Nanobody mutations against a Vibrionaceae membrane protein

The target is a membrane protein from Vibrionaceae, possibly just one domain of it: MDVSRWEQLTLRALHSEREDNPSIAVVHYQLALAESQQLTPMKGTRDELEELLTIKVMSCHNLANFWRNQGDDEFELKYLQLASEQVMAMVPQCPRRNCESFIASLGCCKSALIEFLKRHPNPIVARQVENINVSNQCELIARFRLH

The starting nanobody, numbered sequentially rather than by an antibody scheme: QVQLVESGGGLVQAGGSLRLSCAASGRTEDINFMGWFRQAQGKEREFVATILWIVPFTYYTNSVKGRFTISRDDATNTVYLQMNSLKPEDTAIYYCAAELSDDEDPETIKETDFYWGQGTQVTVSS

The predicted pose of the binder on its target:
Amino acid sequence: MDVSRWEQLTLRALHSEREDNPSIAVVHYQLALAESQQLTPMKGTRDELEELLTIKVMSCHNLANFWRNQGDDEFELKYLQLASEQVMAMVPQCPRRNCESFIASLGCCKSALIEFLKRHPNPIVARQVENINVSNQCELIARFRLH
Amino acid sequence: QVQLVESGGGLVQAGGSLRLSCAASGRTEDINFMGWFRQAQGKEREFVATILWIVPFTYYTNSVKGRFTISRDDATNTVYLQMNSLKPEDTAIYYCAAELSDDEDPETIKETDFYWGQGTQVTVSS
Repeated sequence: MDVSRWEQLTLRALHSEREDNPSIAVVHYQLALAESQQLTPMKGTRDELEELLTIKVMSCHNLANFWRNQGDDEFELKYLQLASEQVMAMVPQCPRRNCESFIASLGCCKSALIEFLKRHPNPIVARQVENINVSNQCELIARFRLH
Repeated sequence: QVQLVESGGGLVQAGGSLRLSCAASGRTEDINFMGWFRQAQGKEREFVATILWIVPFTYYTNSVKGRFTISRDDATNTVYLQMNSLKPEDTAIYYCAAELSDDEDPETIKETDFYWGQGTQVTVSS
């Protein structure tokens, strides 16, 4: 899986945002999201699936953060929800014994929605968050249970 | 390279409408996005609206949201800016811009890295 175009688009977006150029930043974040959706694992290894999950979640969360900084809570929410939807869509690809990356990714998605709810209470979103059953088991909680 | 030709500018009364067009020719298969910038006399060029080529995404500066609509025609590689409820503050030269995929520099953003049209004047009288 070649991620070099995704990396370049993401770096250009981050740089543009740091330089207070939101019109260029948002375009490149959207191109990076589109690239993340076209990436396919070559071998389907655990490391490839973890990298793909990270890329998909980061691409969505980068857009959510962009819209938060712009003061647009509707678009922020849109991309926070898209992150969890994309992770859930990949669950059938999870090997039976190797779901830790999916649990961790869903935990990160749930945590971001909870932070959104603290700023913007929304009972529909709150119910969606409660229906993410794996997310009270964030990566730190899962590691603690293994000890 | 890509060439951009704007058209559709003119004089209009406040509250009126205009539709700008930007036809792209040359290496149009490599376009990341096209968009509109404007420059009022004595001011810096400012962003107006953009549209991505490969996904249905648009973005507008706040002062034009709800009044301006950007759209595209893939068959003709043309981008349109429908400008409604025009105000005297919208008076400017409107420039079409494009970015090609092989001109992406993750370390810098420079307007000289975009392709620019020559501009079309929009004047809104009160």

All structures and outcomes here are computed predictions, and none is a laboratory measurement.

1. Leu52Tyr, Pro106Trp and Glu107His together rank far lower than the starting design, our first template. The variant cannot be placed reliably on the target. In the template, CDR2's Leu52 nestles against target Val27, Gln30 and Leu31, where a tyrosine may be too bulky, though either CDR3 mutation could share the blame.

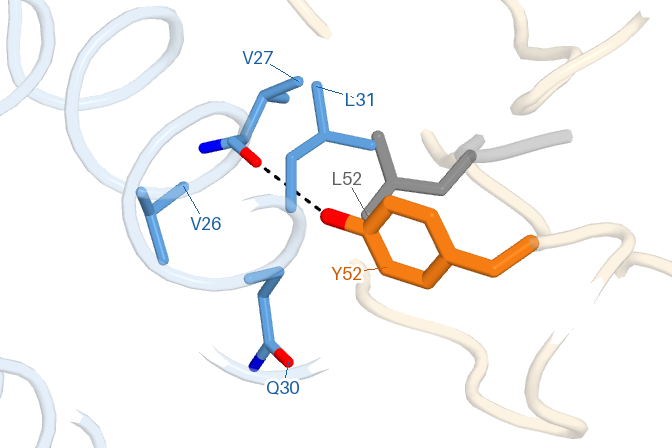
Leu52Tyr by target Val27, Gln30 and Leu31, with the old side chain gray, the new one orange and target residues blue. The close-ups each come from a single predicted structure, whose polar contacts are dashed; the text goes by what most predictions agree on, which may be fewer bonds.

2. Tyr59Phe with Ile109Tyr is predicted to be harmful, and the binding mode becomes uncertain. CDR2's Tyr59 lies against target Ser23, Val26 and Trp67, while CDR3's Ile109 only grazes target Arg12. Phenylalanine keeps the ring, so the missing hydroxyl is one suspect.

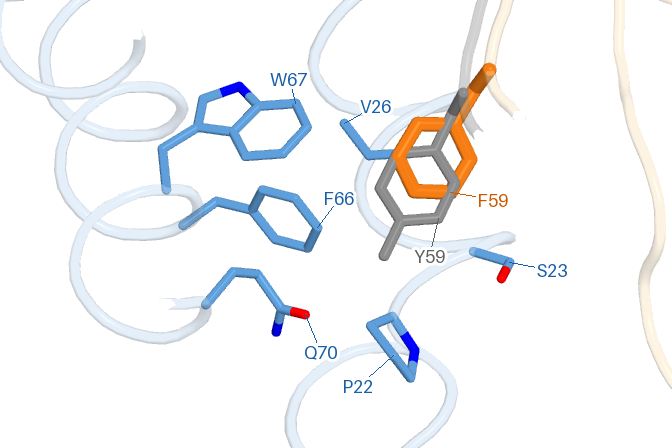
Tyr59Phe by target Ser23, Val26, Trp67 and Gln70.

3. Glu99Tyr, Asp105Gly and Thr108His, all in CDR3, rank much lower, with no dependable pose. Of the original residues, only Glu99 has steady contacts: a salt bridge to target Arg12 and a hydrogen bond to His28. Neutral tyrosine cannot replace that charge pairing, which plausibly contributes.

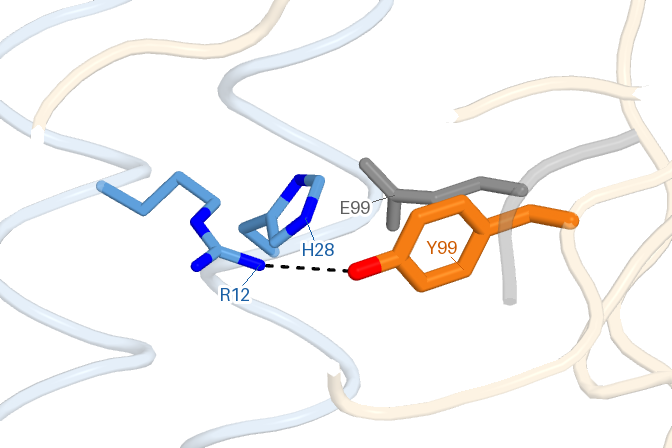
Glu99Tyr by target Arg12 and His28.

4. Phe57Tyr, Tyr59Asp and Ser101Asp are predicted to be very harmful, leaving the interface unresolved. CDR2's Phe57 normally covers target Val26 and Gln30, beside Tyr59, so both mutations add polarity over a partly hydrophobic patch. CDR3's Ser101 only brushes target Arg5.

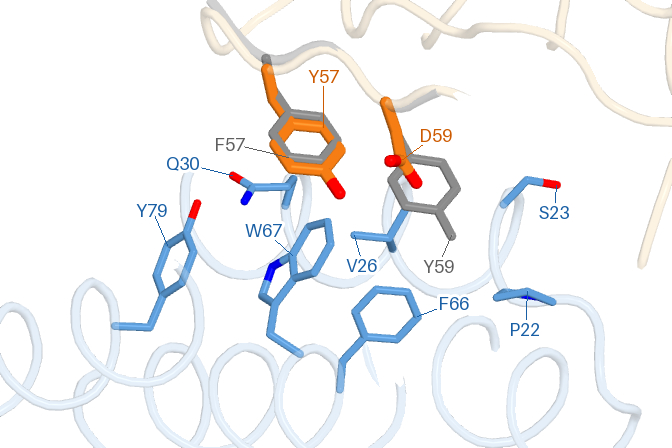
Tyr59Asp and Phe57Tyr overlaid on the template's pose, near target Val26, Gln30 and Trp67.

5. With Phe57Tyr and Ile109Leu, the design ranks far lower and has no trustworthy pose. Swapping isoleucine for its isomer at a marginal contact looks mild. The likelier problem is the new hydroxyl near target Val26 and Gln30, since burying one without a partner is costly.

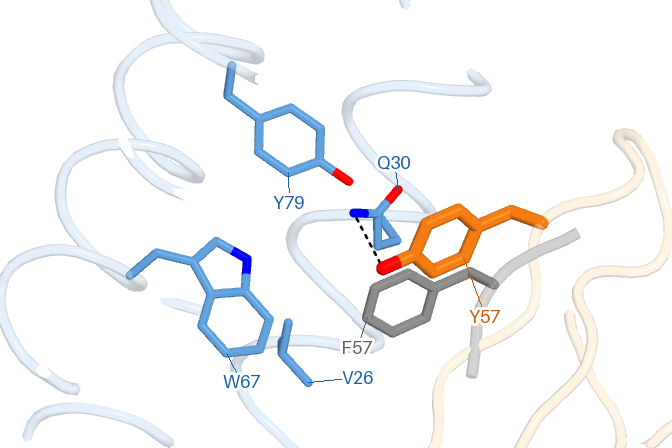
Phe57Tyr by target Val26, Gln30 and Trp67.

6. Glu99Leu plus Ile109Leu also ranks far lower, with an uncertain placement. Leucine can make neither of Glu99's polar bonds to target Arg12 and His28. Still, Ile109Leu appears in both this trial and the previous one, so it cannot be cleared.

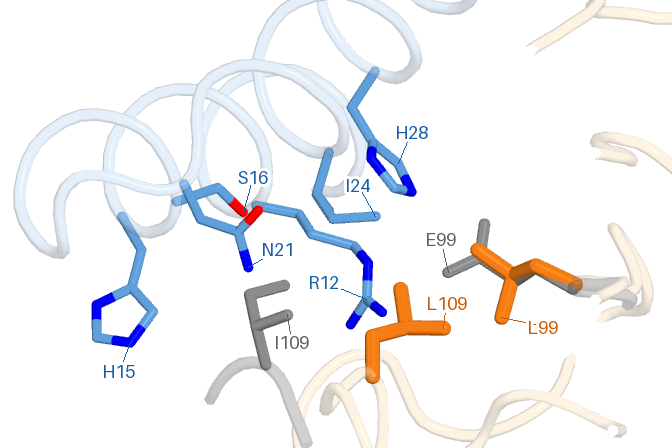
Ile109Leu and Glu99Leu overlaid on the template's pose, near target Arg12, His15 and His28.

7. Combining Phe57Gln, Glu99Phe and Phe114Ile is predicted to do great harm, and no reliable complex emerges. The mutations remove the ring over target Val26, the acid facing Arg12 and the CDR3 ring against Ile24. Their effects cannot be separated.

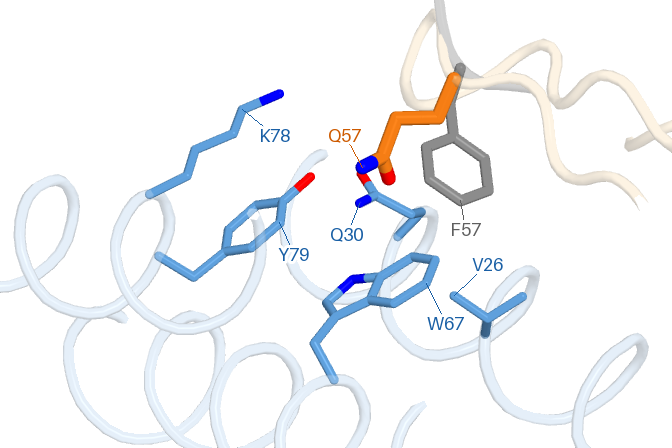
Phe57Gln overlaid on the template's pose, near target Val26, Gln30 and Trp67.

8. Leu52Thr and Tyr59Lys rank well below the template, and the pose is in doubt. Threonine offers target Val27 and Leu31 less hydrocarbon, while lysine brings a charge toward Val26 and Trp67. Both probably weaken hydrophobic packing.

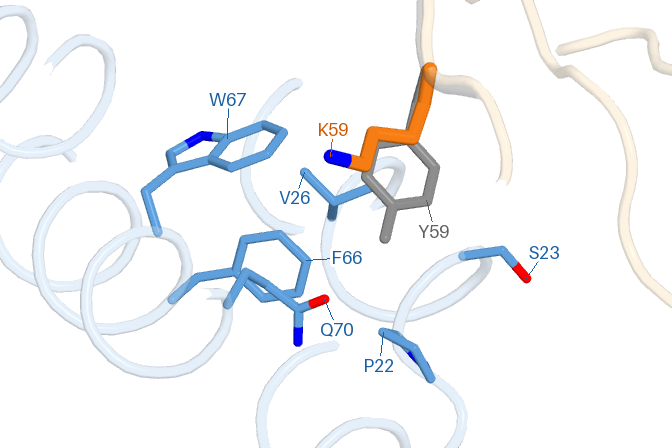
Tyr59Lys overlaid on the template's pose, near target Ser23, Val26 and Trp67.

9. Tyr59Gln with Phe114Leu is predicted to be strongly harmful, again without a credible pose. Leucine keeps a hydrophobic group available for target Ile24. Glutamine can hydrogen bond but lacks tyrosine's broad face for Val26 and Trp67, making it the stronger suspect.

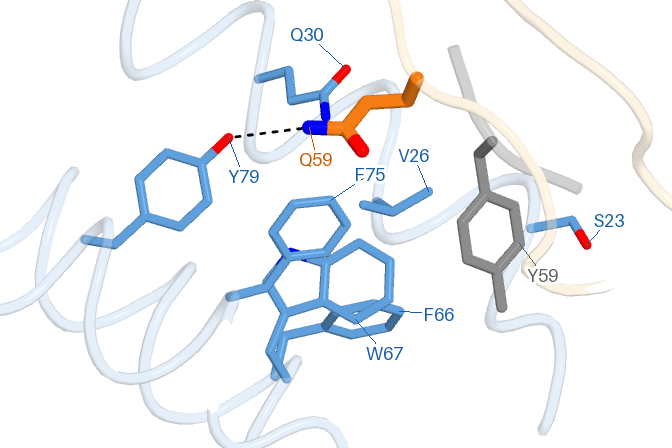
Tyr59Gln by target Ser23, Val26, Phe66 and Trp67.

10. Phe33His, Asp103Glu and Ile109His rank lower and leave the placement unsettled. CDR1's Phe33 rests on target Val27, which may be a poor neighbor for the more polar histidine. The two CDR3 positions have only glancing contact with target Arg12.

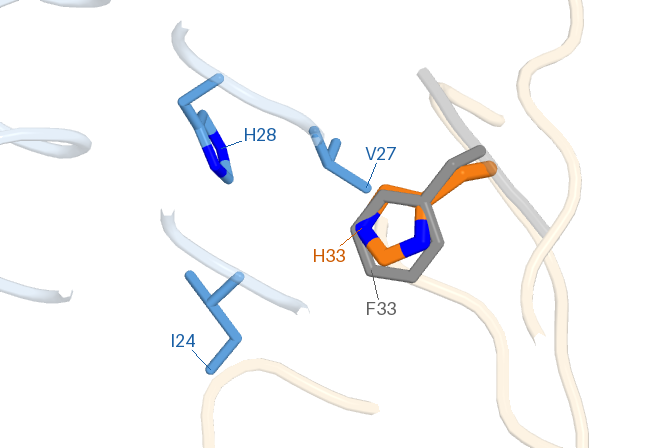
Phe33His by target Ile24, Val27 and His28.

11. Ser101Asp, Lys110Val and Phe114Leu rank higher, and this variant becomes the template. Asp101 turns a faint contact with target Arg5 into a salt bridge. Val110 settles against target His15, where lysine had no steady partner, while Leu114 keeps only a light touch on Ile24. The new contacts plausibly outweigh that loss. Ser101Asp and Phe114Leu also appeared in trials 4 and 9, which points suspicion there toward the mutations at Phe57 and Tyr59.

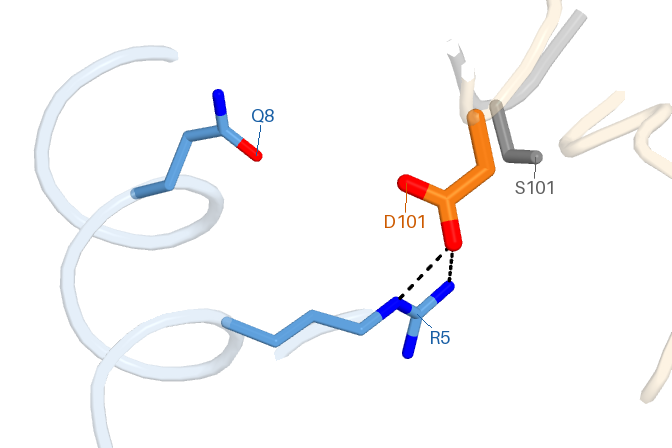
Ser101Asp by target Arg5 and Gln8.

12. Leu52Met, Asp103Gly and Glu111Asp are predicted to be harmful. Methionine keeps leucine's three target partners, and position 103 has no steady contact either way, but the shorter Asp111 nearly loses target His15. Elsewhere, binder Tyr59 gains a hydrogen bond to target Gln70, while Asn32 loses one to Arg5, and Thr50 and Glu99 lose packing against target Val27 and His28, respectively. These scattered losses may account for the drop.

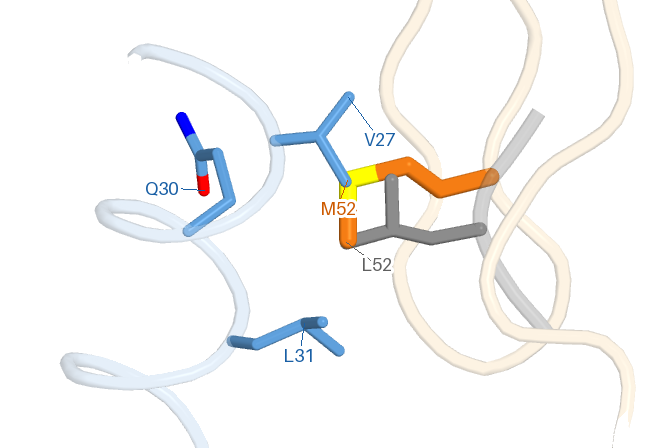
Leu52Met by target Val27, Gln30 and Leu31.

13. Met34Val with Ile54Trp ranks higher, and both mutations carry forward. The contacts do not explain why. Position 34 in CDR1 has no steady target partner before or after, and CDR2's Trp54 gives up isoleucine's contact with target Leu31.

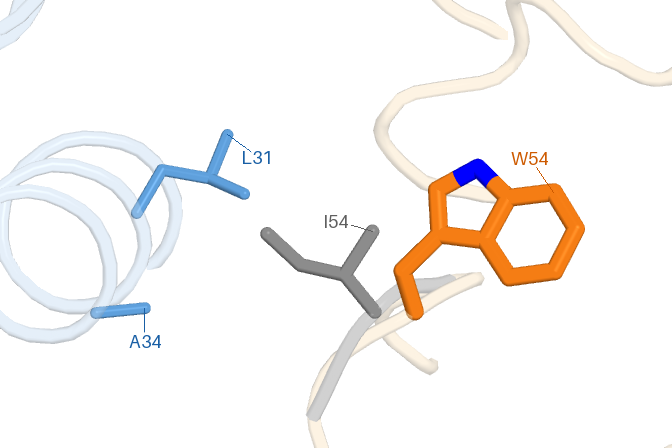
Ile54Trp by target Leu31 and Ala34.

14. Ile109Tyr and Thr112His are predicted to be harmless but no help, so the template stays. Tyr109 lies against target Leu11, Arg12 and His15, where isoleucine only skimmed the first two. CDR3's His112 trades threonine's faint contact with target Ile24 for packing and a hydrogen bond with Arg12. Extra contacts evidently need not improve a design.

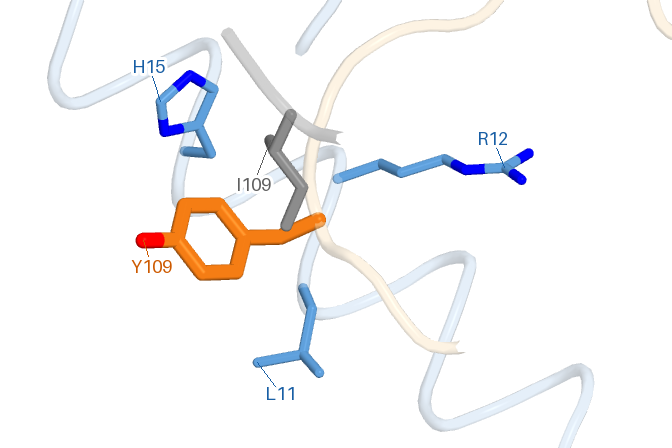
Ile109Tyr by target Leu11, Arg12 and His15.

15. Asn32Val, Phe57Ser and Thr112Phe rank far lower, and the nanobody shifts on the target. CDR1's residue 32 moves from target Leu31 to Arg5, Ser57 leaves Val26 and Gln30 and just reaches Ala34, and Phe112 meets Arg12, Ile24 and His28. Binder Phe33, Phe37 and Phe47 find new partners, but Phe33 loses target Ile24, Leu52 loses Val27 and Tyr59 loses Ser23. Removing one ring and adding another elsewhere may tip the binder out of position.

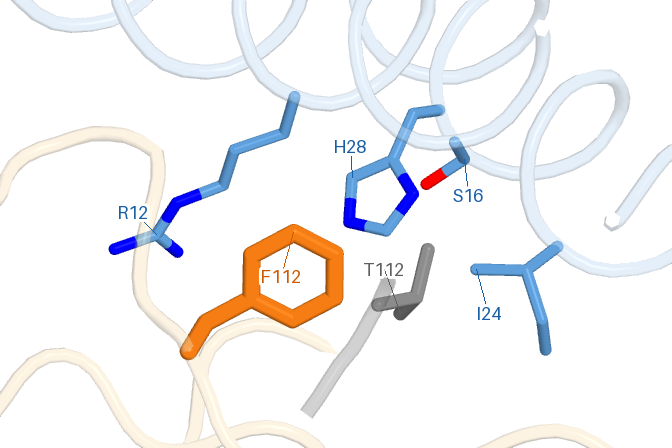
Thr112Phe by target Arg12, Ile24 and His28, with the old binder overlaid on the new pose.

16. Phe57Tyr with Glu99Trp is predicted to be very harmful, and the complex is no longer well defined. The hydroxyl returns near target Val26 and Gln30, and a bulky indole replaces the glutamate that hydrogen bonds to His28. Either could be responsible.

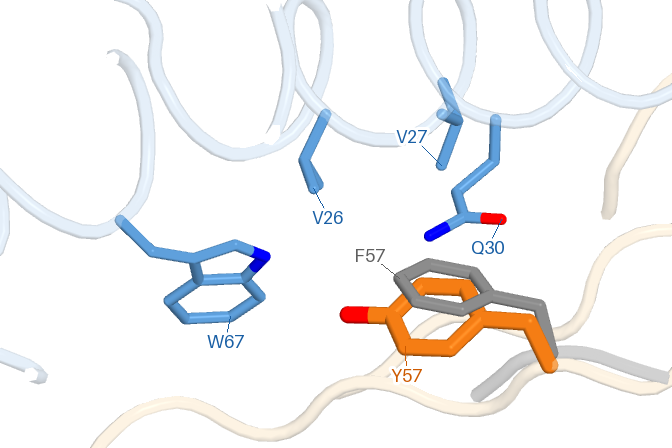
Phe57Tyr overlaid on the template's pose, near target Val26, Gln30 and Trp67.

17. Val55Leu and Thr112Val rank higher, and both are kept. CDR2's Leu55 maintains valine's contact with target Ala34. Val112 fits against target Ile24 and His28, whereas threonine hardly reached Ile24. Replacing a hydroxyl with a methyl at nearly constant size probably suits this spot, although Leu55 may contribute too.

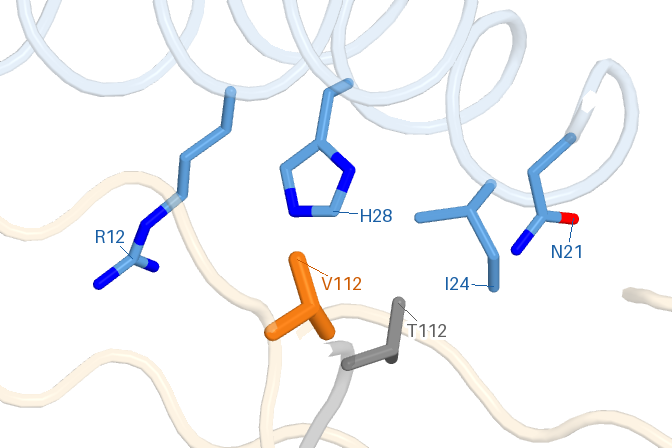
Thr112Val by target Arg12, Ile24 and His28.

The trial 17 design is the best overall, ranking far above the start with a confidently predicted interface. It carries Met34Val, Ile54Trp, Val55Leu, Ser101Asp, Lys110Val, Thr112Val and Phe114Leu.

Final sequence: QVQLVESGGGLVQAGGSLRLSCAASGRTEDINFVGWFRQAQGKEREFVATILWWLPFTYYTNSVKGRFTISRDDATNTVYLQMNSLKPEDTAIYYCAAELDDDEDPETIVEVDLYWGQGTQVTVSS

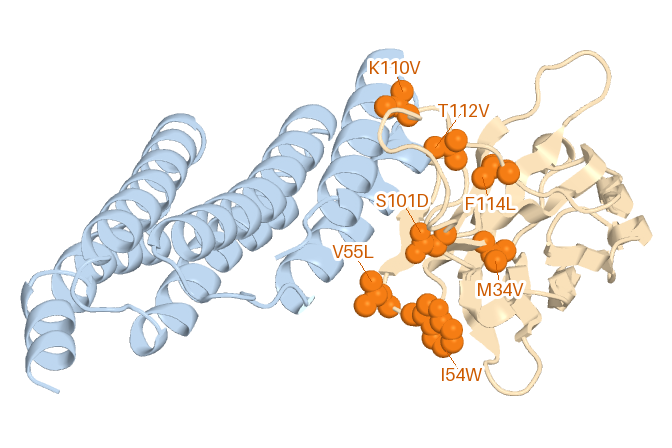
The final complex, with the target pale blue, the binder pale orange and side chains that differ from the start as orange spheres.

So what does this target want? The predictions favor hydrophobic and aromatic cover for its helical surface. Binder Phe33 covers target Ile24 and Val27, Leu52 covers Val27 and Leu31, and Phe57 and Tyr59 share Val26 and Trp67, with Tyr59's hydroxyl bonding to Gln70. Binder Asn32, Phe47, Thr50 and Leu55 complete the patch.

From CDR3, they favor acids facing the target's arginines: Glu99 and Asp105 for Arg12, and Asp101 for Arg5, with Glu99 also bonding to His28. Compact nonpolar side chains fit alongside, Val110 against target Leu11 and His15, and Val112 against Ile24 and His28. Binder Glu107 remains close to target Glu7, a possible repulsion.

The predictions argue against replacing binder Leu52, Phe57, Tyr59 or Glu99, even conservatively at the first three, and show no gain from the larger rings tried at 109 and 112. Every variant altering those four core residues ranks lower, but each trial changes several positions, so these are patterns rather than isolated effects.